User: The target is a DNA-binding transcriptional regulator of the ArsR family, from Hyphomicrobiales.

Target sequence: MAHHTRLLILCILAEEEKTVGQIEDILGMQQAMVSQQLARLRLEGLVNTRREGRMIYYSVGHSGTVSLLQSLFVMLPDGAEQQG

Starting minibinder: SHAGYYKKLSDKDKKRIIRVLIRIMKNVLKNGSLSPSVHKKARRELDEILGDRLSPKQIEIFIENFISLP

Predicted complex (target, then binder):
């Protein structure tokens, strides 16, 4: 399933900036799927772009790393903390 | 809620957690699954960072949610 693709992309970019092609190669995923997730992450302010020649590099800043961690913490089951 | 836990972490601890996640990610991508040795090391490291906030079971779920098995 692709719902964790967002988390993997953020983790990849937390290490260093990458092009779409590099992310595709690492994940073994179709360009359209990776590009769609990157577009959503950019609109959410979680990744940035910079152009160098013909290449576009994606990077994650503080907000992207916070989003990654927040997603993992929110997903923890806590039966003692019932929704109010 | 669990959302508050990450706000109490120092920037240093957040970076340490991210490094652990990167090791897990690289191991899974290279090998197709999380090897027992990397898994054990990740549990230990996360316990050092988060053990006063999360139980060992919650740390295991944290790792499992990150690698999200198909």
């Amino acid at each position: 399933m692709a719902h964790h693709t967002r988390l993997l992309i953020l983790c990849i970019l937390a290490e260093e900036e990458k092009t779409v092609g590099q992310i595709e190669d690492i994940l073994g995923m179709q360009q359209a799927m990776v590009s769609q997730q990157l577009a959503r992450l950019r609109l959410e302010g979680l990744v940035n772009t910079r152009r160098e020649g013909r290449m576009i590099y994606y990077s994650v800043g503080h907000s992207g790393t916070v989003s990654l961690l927040q997603s993992l913490f929110v997903m923890l089951p806590d039966g003692a903390e019932q929704q109010g | 809620s669990h959302a508050g836990y990450y706000k109490k972490l120092s920037d240093k601890d957040k970076k340490r957690i991210i490094r652990v996640l990167i090791r897990i990610m690289k191991n899974v991508l290279k090998n197709g699954s999380l090897s027992p040795s990397v898994h054990k090391k990740a549990r230990r490291e996360l316990d050092e960072i988060l053990g006063d906030r999360l139980s060992p079971k919650q740390i295991e779920i944290f790792i499992e949610n990150f690698i999200s098995l198909p």

All structures and binding effects here are computed estimates, untested by experiment. What do the binder mutations P36K and R53K do?

Advisor: The variant ranks about level with the starting design, which remains the running best. Neither binder Pro36 in helix 3 nor Arg53 in a loop holds a steady contact with the target, and neither lysine gains one.

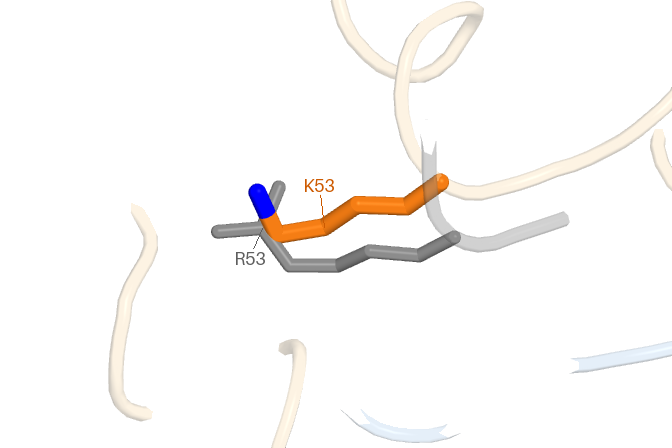
R53K is shown with the old side chain gray and the new one orange; target residues, blue in close-ups, are too distant to appear here. Dashes in these pictures mark polar contacts in a single prediction; the discussion ignores those that don't recur across predictions.

User: What about L21I, I22M, L50A and S68Q?

Advisor: The calculation disfavors this variant, so it is dropped. Beforehand, binder Leu21 rests against target Leu72, Ile22 against target Cys11 and Glu15, and Leu50 against target Phe73, while Ser68 grazes target His4. The variant cannot be placed reliably, so its contacts cannot show which mutation is responsible.

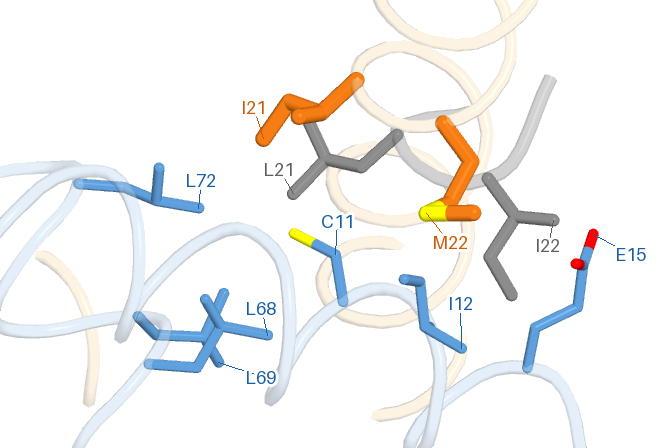
I22M and L21I are shown with target Cys11, Glu15 and Leu72.

User: And I22Q alone?

Advisor: It is predicted to improve binding and becomes the running best. In helix 2, binder Gln22 lies against target Cys11 and Glu15, as isoleucine does, and binder Ser68 gains a backbone hydrogen bond to target His4. A polar amide may suit the neighborhood of a charged glutamate better than a hydrocarbon.

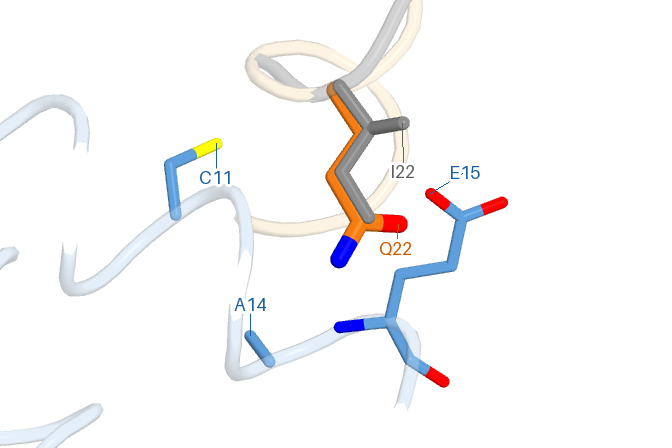
I22Q is shown with target Cys11, Ala14 and Glu15.

User: How does P70M fare?

Advisor: It ranks higher and is carried forward. At the binder's C-terminus, Pro70 contacts target Met1, whereas Met70 meets target Leu8. Binder Leu69 also settles against target Leu7 and Leu8. This nonpolar packing plausibly outweighs what is lost: the hydrogen bonds from binder His2 and Ser68 to target Pro77 and His4, and binder Gln22's packing against target Cys11.

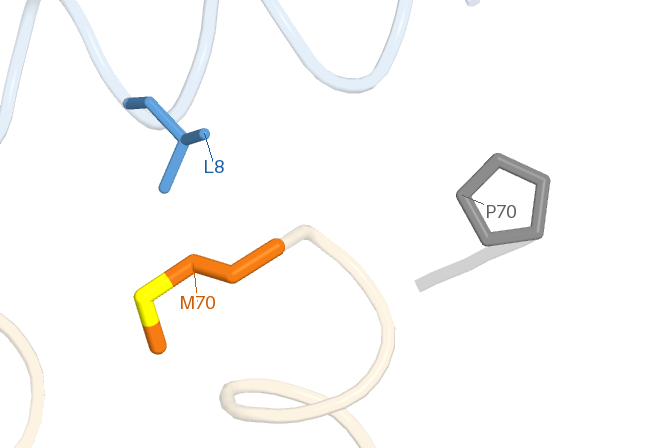
P70M is shown with target Leu8, the old binder laid onto the new pose.

User: What happens with M25R and P36K?

Advisor: The pair is expected to reduce affinity greatly and is discarded. Binder Met25, in helix 2, covers target Cys11 and Ile12. Here Arg25 trades that packing for a salt bridge to target Glu15, and binder Leu69 and Met70 both leave target Leu8. Binder Lys36 has no steady contact, so the lost nonpolar packing is the likelier cause.

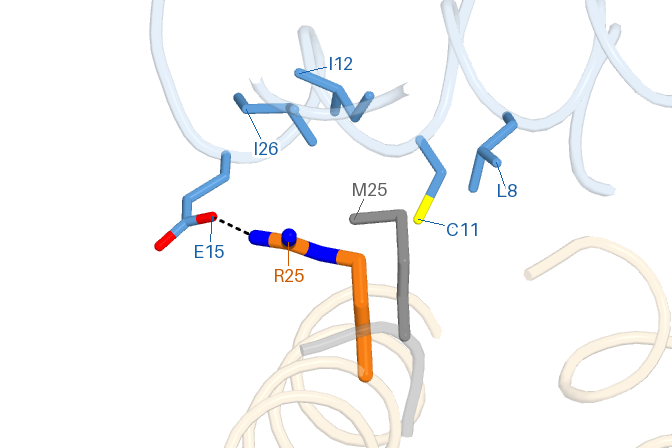
M25R is shown with target Leu8, Cys11, Ile12 and Glu15.

User: What about H2I, Q22K, L29E and S33K?

Advisor: This variant is far inferior by the score, and the running best stands. Binder His2 only brushes target Phe73, while Ile2 meets target Leu76 and Asp78, with a backbone hydrogen bond to the latter. Binder Lys22 forms a salt bridge with target Glu15 and lies against Cys11, but lacks glutamine's hydrogen bond to that cysteine's backbone. Binder Glu29, like the leucine it replaces, only skims the area around target Ile26, and binder position 33 stays unengaged.

Elsewhere, binder Ile18 shifts from target Thr65 to Ala14, and binder Leu54 gains target Phe73. Binder Met25 and Leu69 lose target Cys11 and Leu8, respectively. Those losses may matter, but no single mutation can be blamed.

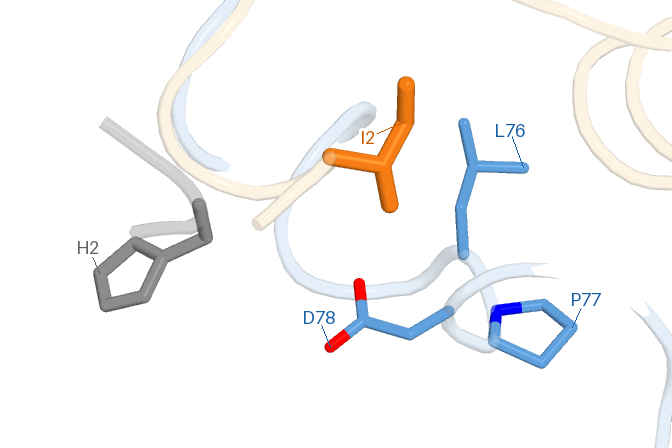
H2I is shown with target Leu76, Pro77 and Asp78, the old binder laid onto the new pose.

User: What does Q58Y do?

Advisor: Predicted binding is essentially unchanged, so the mutation is not kept. In helix 4, binder Gln58 hardly reaches target Leu76 and Pro77, while the larger tyrosine lies against Pro77 and Ala80 in that target loop. The added contact brings no clear benefit here.

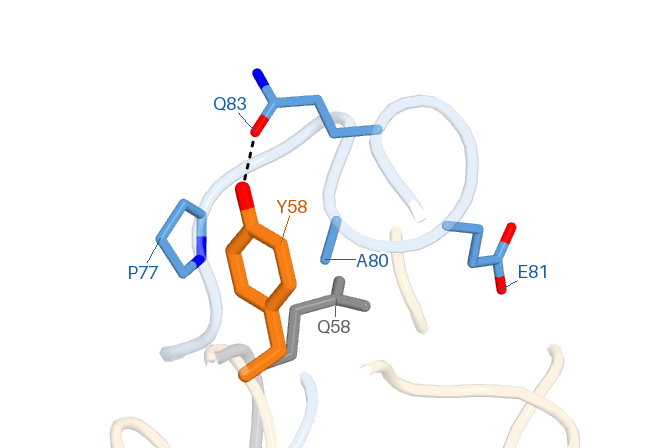
Q58Y is shown with target Pro77, Ala80, Glu81 and Gln83.

User: And M25R by itself?

Advisor: It ranks far lower, leaving the running best in place. Binder Arg25 again pairs with target Glu15 and gives up methionine's packing against target Cys11 and Ile12. Binder Gln22 picks up target Cys11, but binder Met70 loses target Leu8. This isolates M25R as harmful in the present background, probably because the salt bridge cannot repay the lost packing.

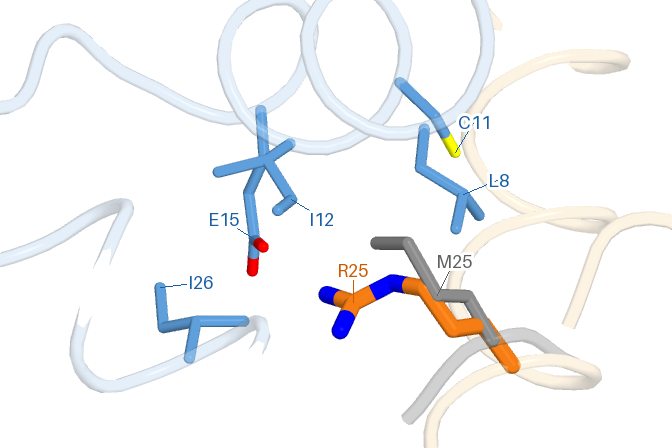
M25R is shown with target Cys11, Ile12, Glu15 and Ile26.

User: What about R23P, M25R, L50M and R53K?

Advisor: The calculation favors this variant, and all four mutations enter the running best. Binder Arg25 now keeps the packing against target Cys11 and Ile12 while adding the salt bridge to Glu15. Arginine can do both because its charged tip sits on a long nonpolar stem. Binder Met50 contacts target Phe73 as leucine does, and binder positions 23 and 53 have no steady contact before or after.

Proline tends to bend helices, so Pro23 might reposition Arg25, or Met50 might adjust the binder's core. Neither explanation is tested separately.

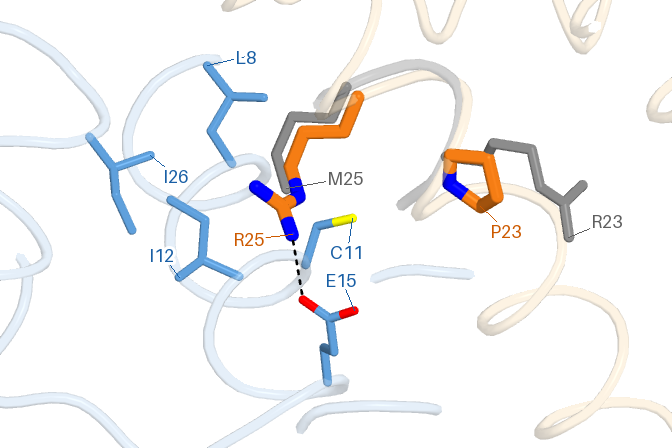
M25R and R23P are shown with target Cys11, Ile12 and Glu15.

User: How do I18M, L29P, M50L and N65T fare?

Advisor: They are predicted to impair binding severely, and none is kept. In the running best, binder Ile18 sits against target Thr65, Leu68 and Leu69, and binder Met50 against target Phe73. Binder Asn65 contacts target Met75 and hydrogen-bonds to its backbone, while binder Leu29 grazes target Ile26. No dependable pose emerges for the variant. Another proline in helix 2 or disruption of these contacts could contribute, but the cause is unresolved.

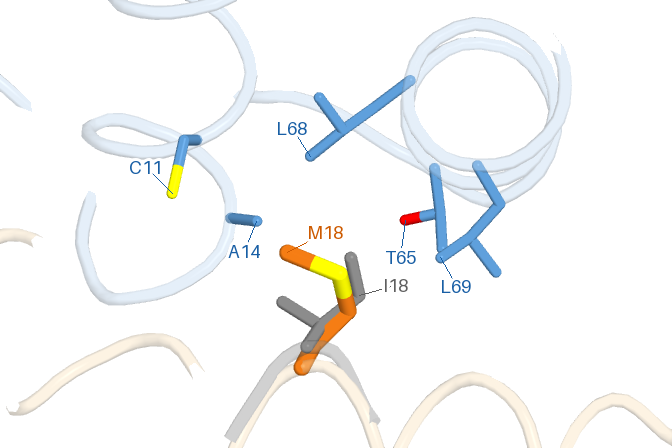
I18M is shown with target Thr65, Leu68 and Leu69, the variant laid onto the earlier design's pose.

User: What about S1H, H2I, K26H and K57D?

Advisor: The variant is about equal by the score, so the running best stays. Binder His1 turns serine's faint contact with target Asp78 into a hydrogen bond, while binder Ile2 keeps target Leu76 but loses Asp78. Binder His26 replaces a salt bridge to target Glu15 with a hydrogen bond, and binder Asp57 drops a marginal contact with target Gln83. Binder Ala3 gains target Val74, and binder Leu54 moves from target Leu76 to Phe73. Gains and losses may cancel.

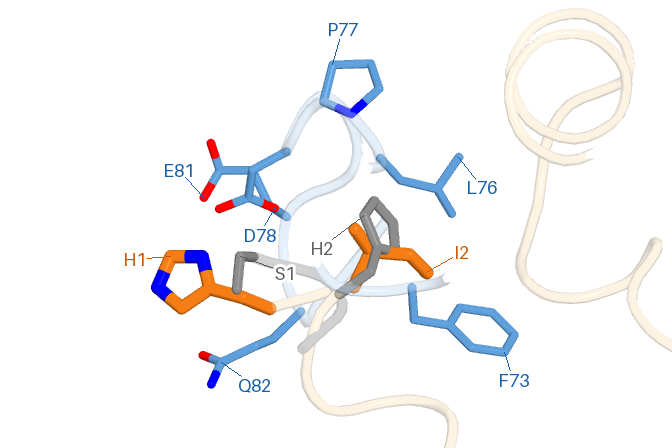
H2I and S1H are shown with target Phe73, Leu76 and Asp78.

User: And K14R with Q58Y?

Advisor: Together they are expected to enhance affinity, and both join the running best. In helix 2, binder Arg14 retains lysine's contact with target Leu69 and extends to Val66. Binder Tyr58 again replaces a glancing contact with packing against target Pro77 and Ala80. Its earlier neutral result suggests that Arg14 contributes, but the background has changed, so the credit cannot be divided.

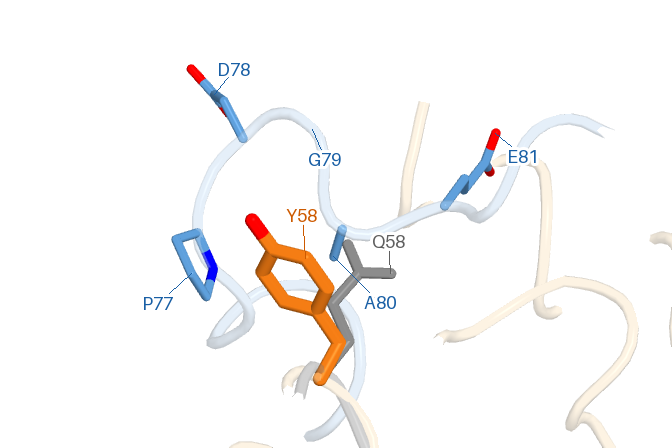
Q58Y is shown with target Pro77 through Glu81.

User: What do R14K, R25F, Y58D and M70V do?

Advisor: The variant is strongly disfavored by the calculation and is set aside. Binder Phe25 spreads over target Leu8, Cys11, Ile12, Ile26 and Leu27, but cannot form arginine's salt bridge to Glu15. Binder Lys14 loses target Val66, and binder Asp58 gives up target Pro77 and Ala80, merely brushing Leu76. Binder Val70 still meets target Leu8. The wider aromatic packing apparently does not offset the combined losses.

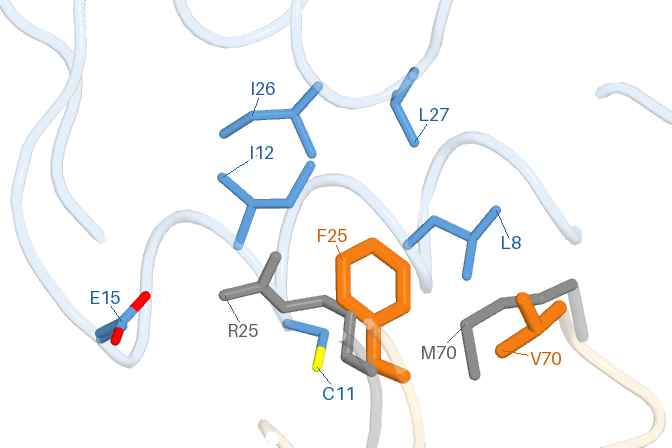
R25F and M70V are shown with target Leu8, Cys11, Ile12, Glu15, Ile26 and Leu27.

User: What about L21K?

Advisor: It ranks far lower and is not adopted. Binder Leu21 makes only slight contact with target Cys11 and Leu72, yet with lysine the binder has no reliable placement. The leucine may support the binder's fold or occupy a sheltered spot where a charge is costly.

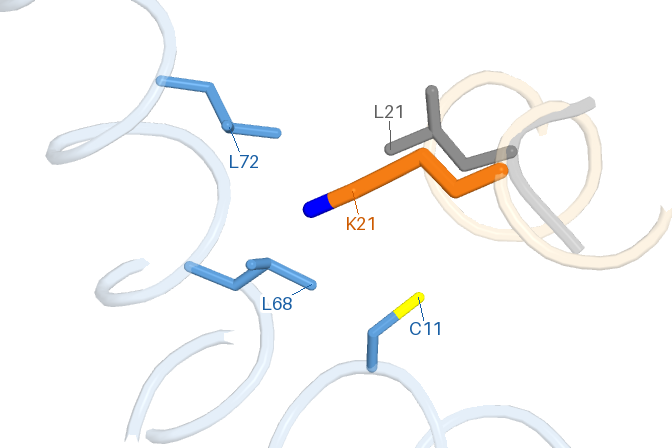
L21K is shown with target Cys11, Leu68 and Leu72, the variant laid onto the earlier design's pose.

User: And I17V?

Advisor: Expected affinity hardly changes, and the running best keeps Ile17. Both branched side chains reach target Leu69 from helix 2, so isoleucine's extra carbon seems dispensable.

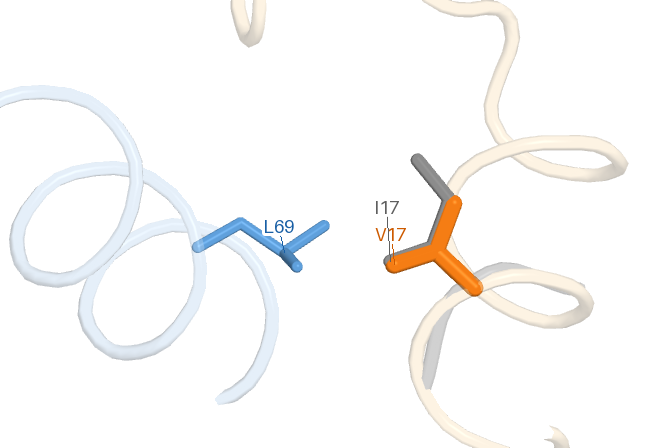
I17V is shown with target Leu69.

User: How do H2L and R14Y fare?

Advisor: By the score this variant is far inferior, so neither mutation is retained. Binder Leu2 lies against target Leu76 and Ala80, but lacks histidine's hydrogen bonds to the backbone of target Pro77 and Ala80. Binder Tyr14 keeps target Val66 and Leu69 and adds His62, but removes a positive charge. Either change could be responsible, and since Ile2 appears in a neutral variant, histidine is not clearly essential.

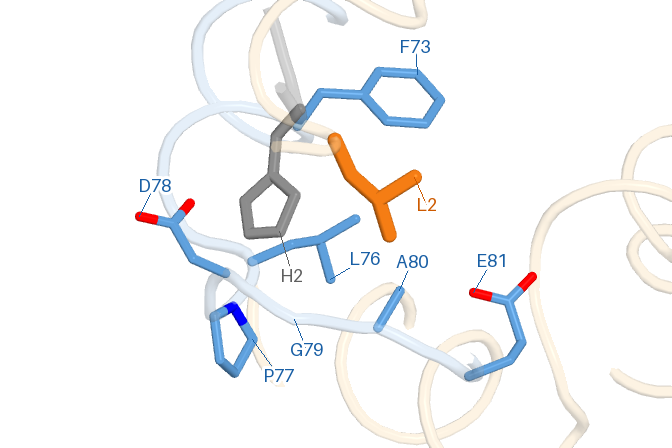
H2L is shown with target Leu76, Pro77 and Ala80.

User: Which design is best overall?

Advisor: The design carrying K14R, I22Q, R23P, M25R, L50M, R53K, Q58Y and P70M ranks far higher than the start, and its interface is predicted with confidence.

Final sequence: SHAGYYKKLSDKDRKRIIRVLQPIRKNVLKNGSLSPSVHKKARRELDEIMGDKLSPKYIEIFIENFISLM

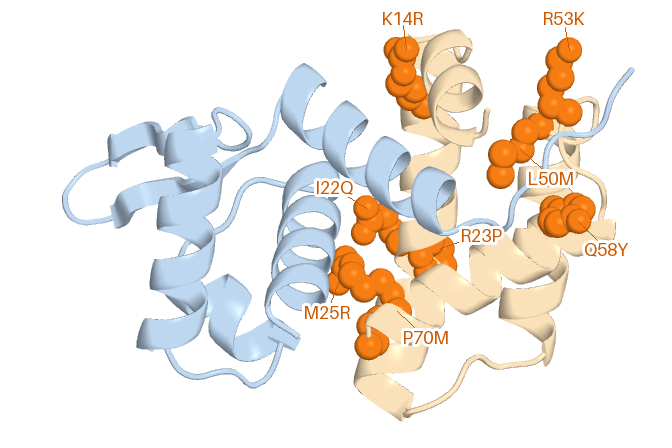
The final complex is shown with the target pale blue, the binder pale orange and the side chains that differ from the start as orange spheres.

User: What does this target want from a binder?

Advisor: The predictions favor broad nonpolar packing, supported by polar contacts. Binder Tyr5, Tyr6, Leu9, Met50 and Phe62 surround target Phe73. Branched side chains at binder positions 17 and 18 cover target Leu69, and binder Phe62 and Phe66 cover target Leu72. Binder Leu69 and Met70 engage target Leu8, while binder Leu54, Tyr58 and Ile61 line the target loop from Leu76 to Ala80. Several of these positions are never varied, so their roles rest on modeled contacts alone.

Near target Glu15, the favored binder has glutamine at 22, lysine at 26 and arginine at 25, provided that arginine also packs against target Cys11 and Ile12. Binder Arg14 spans target Val66 and Leu69. Binder His2 and Asn65 hydrogen-bond to the target backbone, and binder Tyr6 and Asp11 to target Gln70 and His62.

The predictions argue against lysine at binder position 21, against gaining a salt bridge at the expense of nonpolar packing, and against assuming that a larger side chain helps merely because it touches more of the target.